The target is a 4-vinyl reductase (4VR) domain-containing protein from Archangium. Its binding site lies mostly near the C-terminus, where two strands and their adjoining loops sit beside a helical surface.

Target sequence: MLSQLNPNQGRSALDFKREIKMKTPREQLVPGHFQVLGANLQIVIDGFGSFTLIANKILLEEGLGADDGTGAVKFGAGAWYPLERWLTALERIGNEFGQVLLFQSGMTTPKNAVFPPTVTDVHSALKCIDIAYHMNHAVRGESMFSPTTGEMREGIGHYSYSHTPGKNLVTMESTTPYPCDFDRGIIIAMAQRFQPTATILHDATKPCRKRGGASCAYHIAWK

Starting minibinder, 65 residues: MRKLVYRLLGPIPGTDEWLEAESLDELRRKARRALKEAGLIYADDDSDSAVDDLELFVRKFPSLR

Structure prediction before any mutation:
């Protein structure tokens, strides 16, 4: 009878299996290997609005950026910063101030990003998310996207793109270690650059990283 | 005289339907029903998370007479 494997709870065999086997992309991230570009960090924290000063405290506690003596945090635009510390800071910010802030910050990121010249419609905008994501990350100090070869390095997950032909509907799956509400904000902001009526829905019938899953699925639709 | 309605800015994914209602509570009930019918949440899903996320795309519009 496997329901008693945890003496504190009368748990079924399914609960036991779930307890020991499920890992999220955040939990699978190799410690110390990956970095994020300081310019990208600056764009995101600028989107915190009235929460900026409190967020700066969390960033400094995680060892990110530099205090200029006023409580403001500065990032070197071309500098690489530890990804796992950045993700921890985002998690703390979302837990303390709400997941809506992470969604709003995700929406701010594409508004200030430089896009490839091939971004001309909603489809190319959504396709470019994975490329821009890898361009703004590094492994052992080297960018995870090569503009010369078009190749991506692995280890930080992906944003996939799937279009249903003949419909104004895209499905995207994220396997990144980022919070799922942050990803939702990035995706919808990219879509709304070209389709102001776009909506996004996080598919509750699929895995979710907040519930210990390996991915999140998002549906983006417009008229 | 025009009344205001609450309307979801875009469609529920996979549908052609524009949702609107004269109150936010009514709109949220319509959205939950539409999400269940579209298979985007389970039929027995009691949580508000998907409906809360959609509410971010709700706007007020003048209704037709």
């Amino acid at each position: 009878m496997l329901s008693q494997l945890n003496p504190n709870q009368g748990r079924s065999a399914l609960d036991f299996k779930r307890e020991i086997k499920m890992k999220t992309p955040r939990e699978q991230l190799v410690p110390g290997h990956f970095q994020v570009l300081g310019a990208n960090l600056q764009i995101v924290i600028d989107g915190f609005g009235s929460f900026t000063l409190i967020a700066n405290k969390i960033l400094l506690e995680e060892g990110l950026g530099a205090d200029d003596g006023t409580g403001a945090v500065k990032f070197g635009a071309g500098a690489w910063y530890p990804l796992e510390r950045w993700l921890t800071a985002l998690e703390r910010i979302g837990n303390e101030f709400g997941q809506v802030l992470l969604f709003q910050s995700g929406m701010t990121t594409p508004k200030n990003a430089v896009f490839p010249p091939t971004v001309t419609d909603v489809h190319s905008a959504l396709k470019c998310i994975d490329i821009a994501y890898h361009m703004n990350h590094a492994v052992r100090g080297e960018s995870m996207f090569s503009p010369t070869t078009g190749e991506m390095r692995e280890g930080i997950g992906h944003y996939s793109y799937s279009h249903t032909p003949g419909k104004n509907l895209v499905t995207m799956e994220s396997t990144t270690p980022y919070p799922c509400d942050f990803d939702r904000g990035i995706i919808i902001a990219m879509a709304q650059r070209f389709q102001p009526t776009a909506t996004i829905l996080h598919d509750a019938t699929k895995p979710c990283r907040k519930r210990g899953g390996a991915s999140c699925a998002y549906h983006i639709a417009w008229k | 005289m025009r009344k205001l309605v609450y309307r979801l800015l875009g469609p529920i994914p996979g549908t052609d339907e524009w949702l609107e209602a004269e109150s936010l509570d009514e709109l949220r009930r319509k959205a939950r029903r539409a999400l269940k019918e579209a298979g985007l949440i389970y039929a027995d899903d009691d949580s508000d998370s998907a409906v809360d996320d959609l509410e971010l795309f709700v706007r007020k519009f003048p209704s037709l007479r």

Binder loop residues L9, P11, P13 and W18 lie along target segments T197–L201 and H219–K223, while a second loop, carrying L40, I41 and Y42, reaches target L201, A204 and T205. Binder helix 1 touches L201, and helix 2 spans the target's T199–L201 strand and helical residues F103, R184 and I188. All structures are modeled, and the binding effects estimated from them have not been tested experimentally. Each design is compared with the current lead, initially the starting sequence.

## Design 1: L40->K

L40->K is predicted to be severely damaging. The binder's loop leucine rests against target L201 and shares a backbone hydrogen bond with A204, whereas the lysine variant has no reliable modeled placement. A charge is probably unwelcome beside the nonpolar L201.

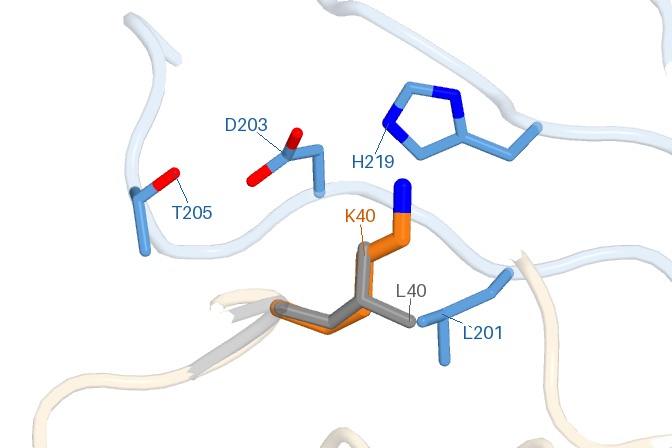
L40->K laid onto the earlier pose near target L201, D203, T205 and H219, with the old side chain gray, the new one orange and target residues blue. Only one of the repeated predictions is pictured each time, with dashes for its possible hydrogen bonds; the text goes by what most predictions agree on, which may be fewer bonds.

## Design 2: F57->W

With F57->W in helix 2, the design is predicted to bind far more weakly. Phenylalanine nestles against target I188, T199 and I200, but tryptophan yields no convincing complex, suggesting that this space cannot accommodate the larger ring system.

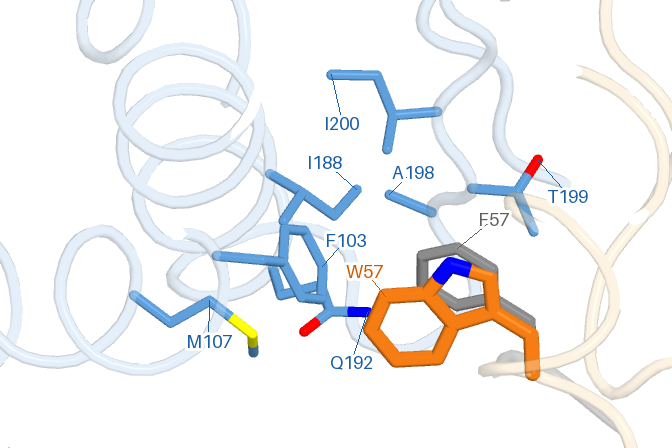
F57->W among target residues including F103, I188, T199 and I200.

## Design 3: S49->E

S49->E is predicted to be tolerated, with no clear gain, and is not retained. The helix 2 serine has no persistent target contact. Glutamate forms a salt bridge with target K210, and binder L40 gains contact with target H219. Competition from water may limit the value of the new ion pair.

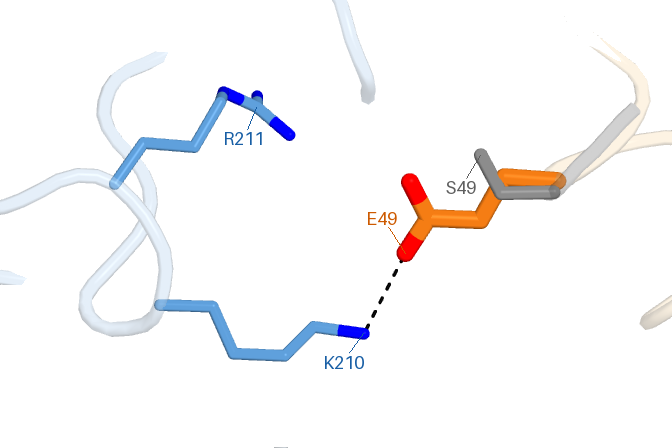
S49->E beside target K210 and R211.

## Design 4: D53->F

Much weaker binding is predicted for D53->F. This helix 2 aspartate lies against target R184 and forms a salt bridge with it, although the target's like-charged D181 is nearby. Phenylalanine leaves the binding mode uncertain, so the salt bridge may matter more than relief of that repulsion.

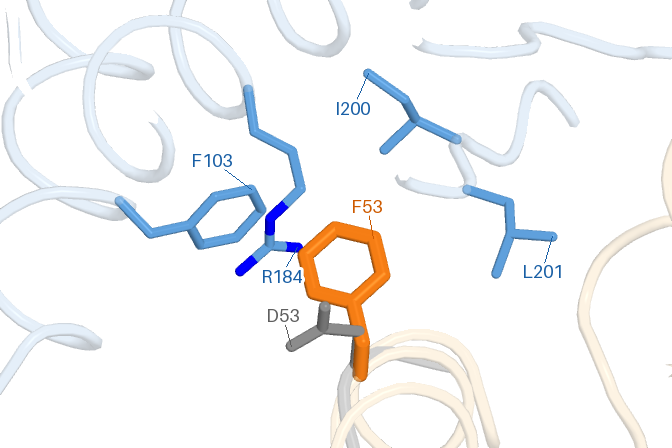
D53->F superimposed on the earlier pose, with target F103, R184, I200 and L201.

## Design 5: D16->G

The loop substitution D16->G is predicted to be highly damaging. Aspartate makes no consistent contact with the target, yet the variant cannot be placed reliably. Contacts do not explain this, though glycine may loosen the loop that presents binder P11 and P13.

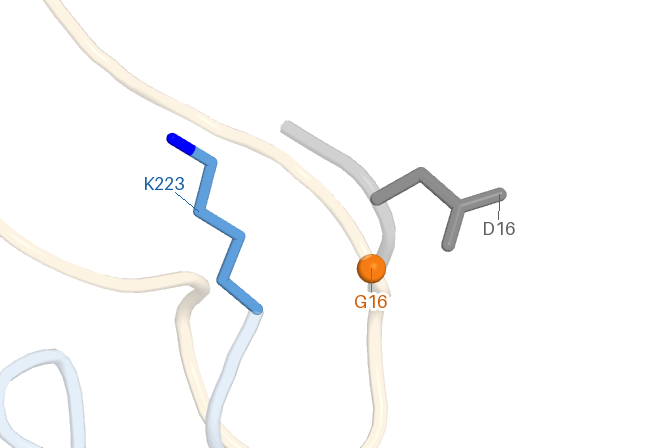
D16->G shown with target K223.

## Design 6: L54->Y

L54->Y sharply weakens predicted binding. Leucine projects from helix 2 onto target L201, and no well-defined complex emerges with tyrosine. Its long, rigid side chain probably fits poorly in the space that leucine occupies.

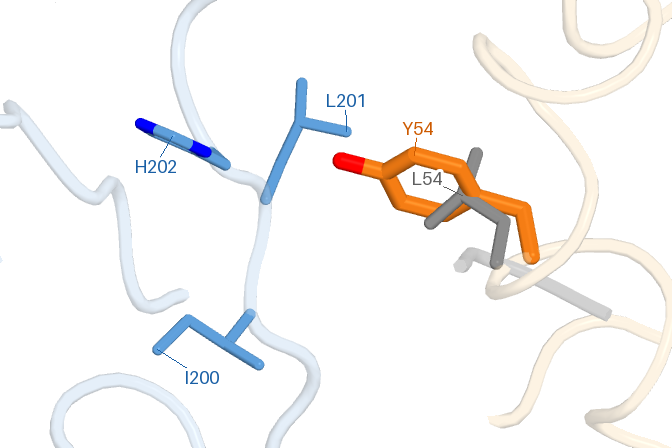
L54->Y laid onto the earlier pose, near target I200, L201 and H202.

## Design 7: Y42->V

Y42->V is predicted to be tolerated, leaving the current lead unchanged. The loop tyrosine contacts target T205 and hydrogen-bonds to its backbone, while valine only grazes it. The backbone bond between binder L40 and target A204 also disappears, so neither hydrogen bond appears essential.

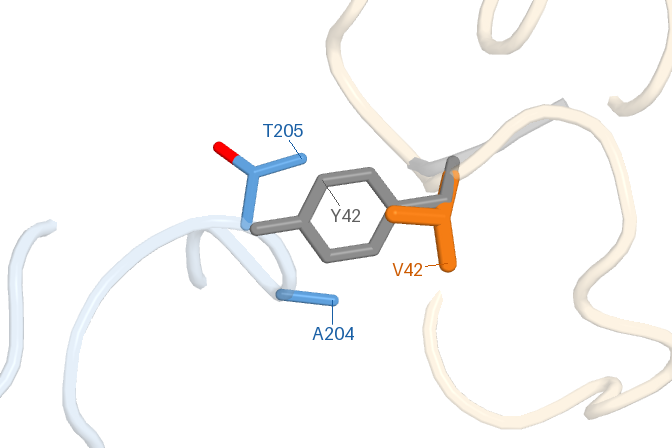
Y42->V alongside target A204 and T205.

## Design 8: L54->F

The L54->F variant is predicted to bind more weakly. Leucine's contact with target L201 again gives way to an uncertain arrangement. The penalty is milder than with tyrosine, but its persistence without the hydroxyl suggests that the aromatic ring itself is a poor fit.

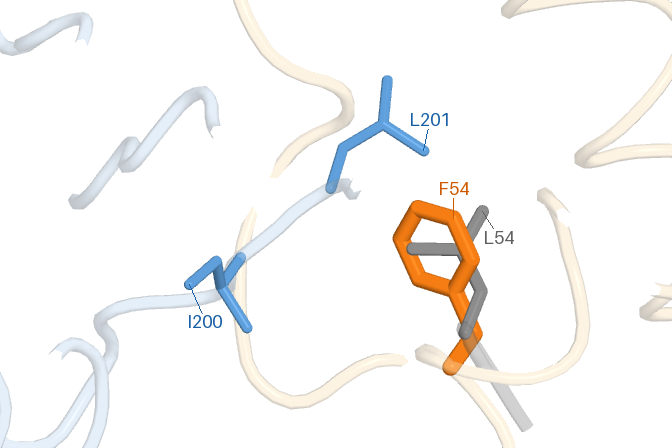
L54->F next to target I200 and L201.

## Design 9: W18->I

W18->I is predicted to be strongly advantageous, and this design becomes the current lead. Both loop residues lie against target K223, so the contacts leave the gain unexplained. The smaller isoleucine may sit better along the lysine's aliphatic stem, or better suit the binder's own fold.

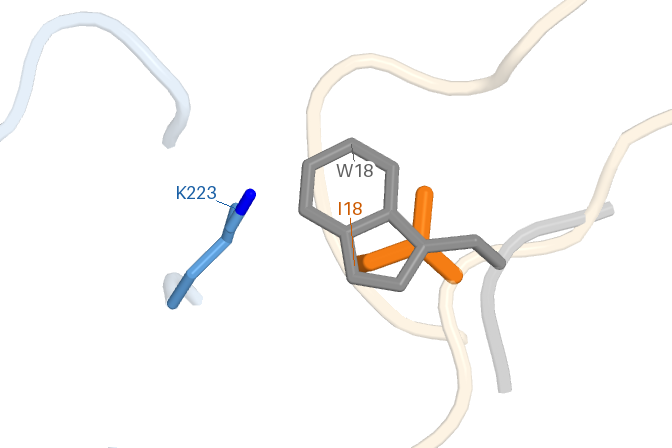
W18->I beside target K223.

## Design 10: G39->N

Added to the current lead carrying I18, G39->N is predicted to be neutral and is not kept. The loop glycine brushes target T205, and asparagine makes similarly marginal contact with D203 and T205. This position seems peripheral to the interface.

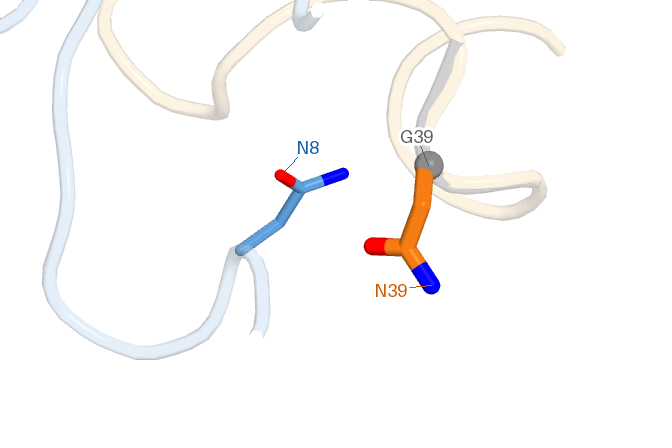
G39->N with target N8, the earlier binder laid onto the new pose.

## Design 11: D53->Y

D53->Y is predicted to be very damaging. Tyrosine cannot reproduce the salt bridge to target R184, and the binder finds no dependable orientation. A hydroxyl on an aromatic ring is apparently no replacement for a compact carboxylate.

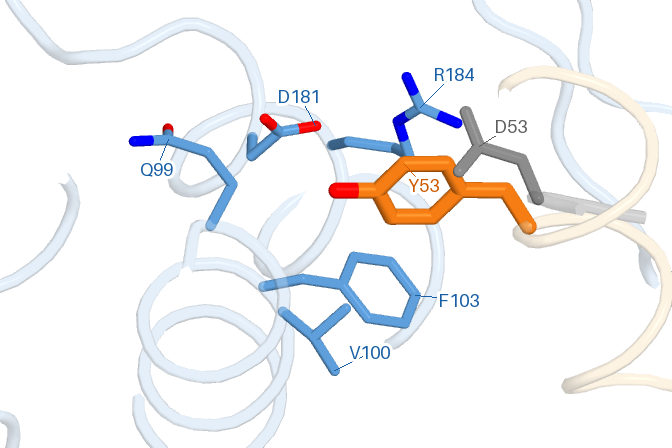
D53->Y among target residues including F103, D181 and R184.

## Design 12: D53->T

With D53->T, binding is predicted to be far weaker. The ion pair with target R184 is again removed, and no credible complex results. Because threonine is small and polar, lost charge explains all three substitutions here more plausibly than bulk does.

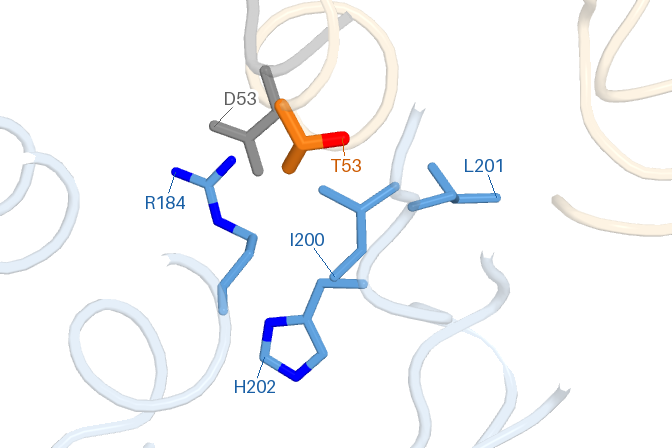
D53->T near target R184, I200, L201 and H202.

## Design 13: G10->F

A large loss in binding is predicted for G10->F. The loop glycine only skims target T197 and T199, but phenylalanine leaves the binder's position unresolved. A bulky side chain may block close approach to the strand or disfavor a backbone conformation open to glycine.

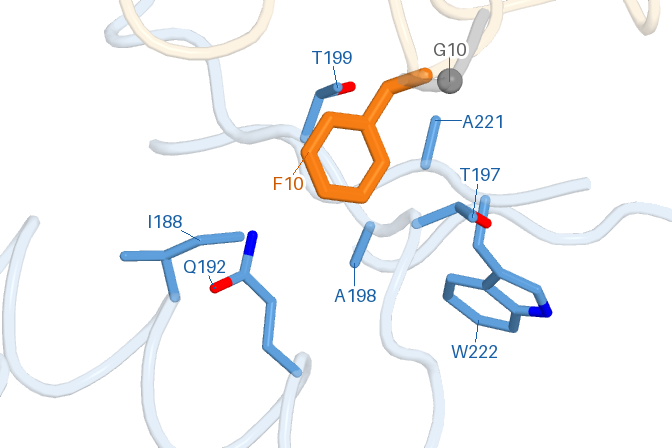
G10->F superimposed on the earlier pose, with target residues including I188, T197, T199 and W222.

## Design 14: L40->P

The L40->P design is predicted to bind much more weakly. Leucine's contacts with target L201 and A204 give way to an ill-defined complex. Proline restricts the backbone and may distort the loop, and like lysine it probably fails to replace leucine's hydrophobic packing.

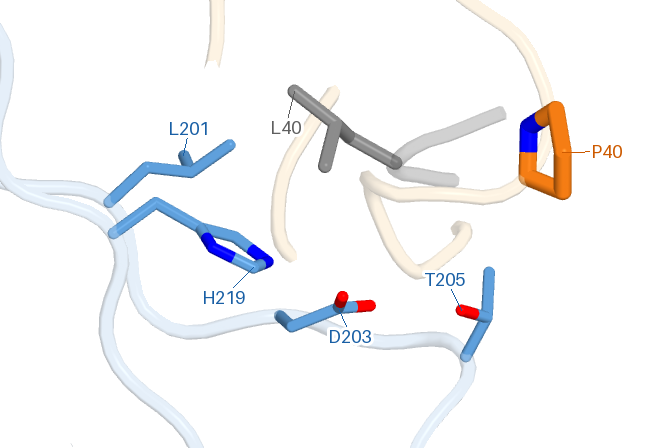
L40->P laid onto the earlier pose, near target L201, D203, T205 and H219.

## Design 15: F57->V

F57->V is predicted to be severely damaging. Without the ring that meets target I188, T199 and I200, the model cannot settle on a placement. Valine is probably too short, which together with the tryptophan result implies a narrow size preference.

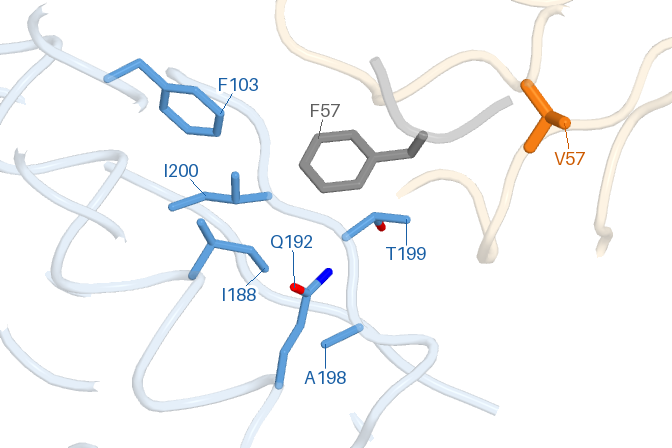
F57->V overlaid on the earlier pose, with target residues including I188, T199 and I200.

## Design 16: I41->N

Predicted binding falls steeply with I41->N. In the current lead, this loop isoleucine lightly touches target A204 and T205, whereas asparagine grazes only T205. Hydrogen bonds from binder L40 to A204 and binder Y42 to T205 vanish, while binder P11 gains contact with target K223. Design 7 loses the same bonds harmlessly, so isoleucine may instead matter as hydrophobic support for its loop.

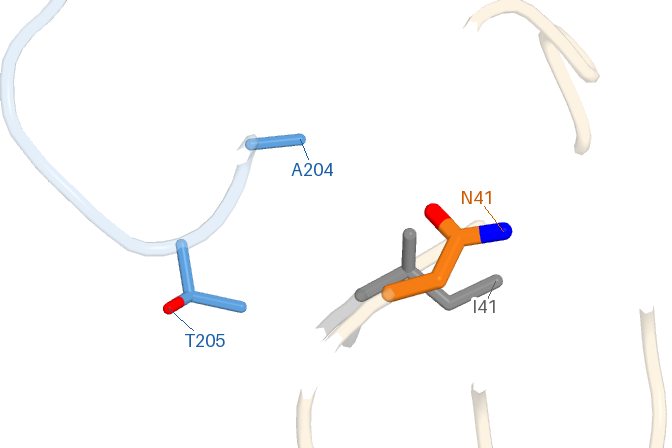
I41->N beside target A204 and T205.

## Design 17: L64->D

The L64->D variant is predicted to bind far more tightly and becomes the current lead. Neither residue in this terminal loop steadily contacts the target. Elsewhere, binder P13 gains contact with target T199 and I200, binder L40 loses its hydrogen bond to A204, and binder L54 leaves L201. The benefit appears indirect, perhaps arising from a slightly different seating of the binder.

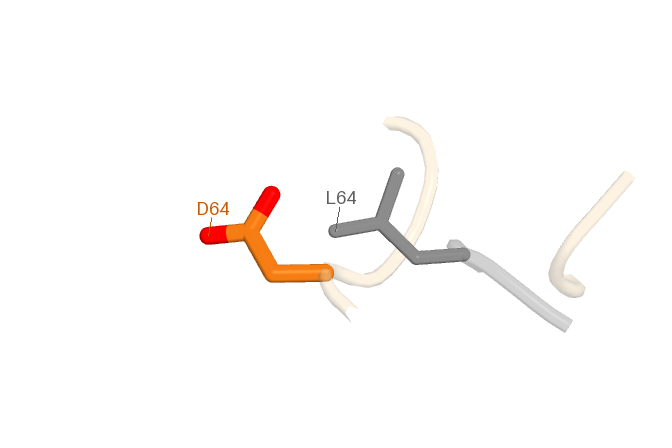
L64->D with the earlier binder laid onto the new pose and no target residue near enough to draw.

## Design 18: L9->N

L9->N is predicted to be highly damaging and is not carried forward. The loop leucine rests on target T197, while asparagine instead hydrogen-bonds to the backbone of target P196. The new bond presumably cannot repay the lost packing and the cost of desolvating an amide.

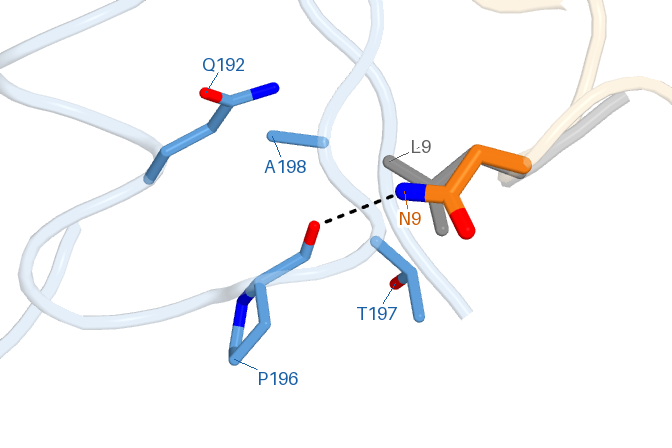
L9->N near target Q192, P196, T197 and A198.

## The preferred design and its interface

The best design overall combines W18->I and L64->D. Its interface is modeled with confidence, and it is predicted to bind far more tightly than the starting design.

Final sequence: MRKLVYRLLGPIPGTDEILEAESLDELRRKARRALKEAGLIYADDDSDSAVDDLELFVRKFPSDR

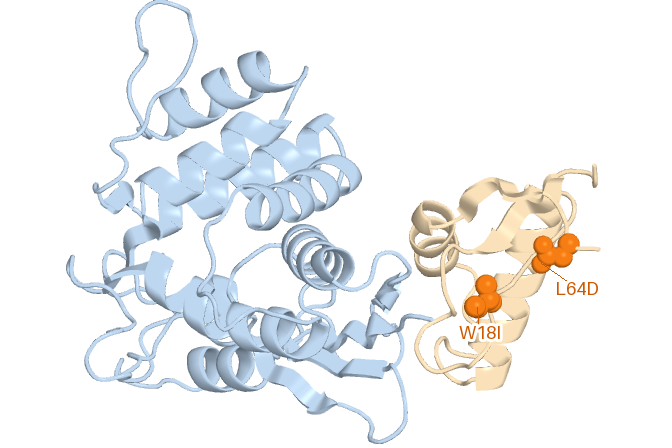
The whole final complex, with the target pale blue, the binder pale orange and the side chains from W18->I and L64->D as orange spheres.

The predictions favor a binder that covers the target's strands with closely fitted nonpolar side chains. Binder P11 makes a backbone hydrogen bond to target T199 and lies against A221–K223, while P13 spans T199–L201 and H219–A221, although neither proline is varied here. Around them, the preferred binder residues are leucine at 9 against target T197, glycine at 10, and isoleucine at 18 against target K223. Binder L35 and L40 cover target L201. On helix 2, L56 meets target F103, position 57 favors a ring of phenylalanine's size against target I188, and position 53 favors a negative charge opposite target R184.

Binder positions with little direct contact also count, with aspartate preferred at 16 and 64 and isoleucine at 41, whereas 39, 42 and 49 accept the substitutions tried. The predictions argue against aromatic bulk at 10 or 54, resizing the side chain at 57, removing the charge at 53, placing lysine or proline at 40, and exchanging the hydrophobic residues at 9 or 41 for a polar amide.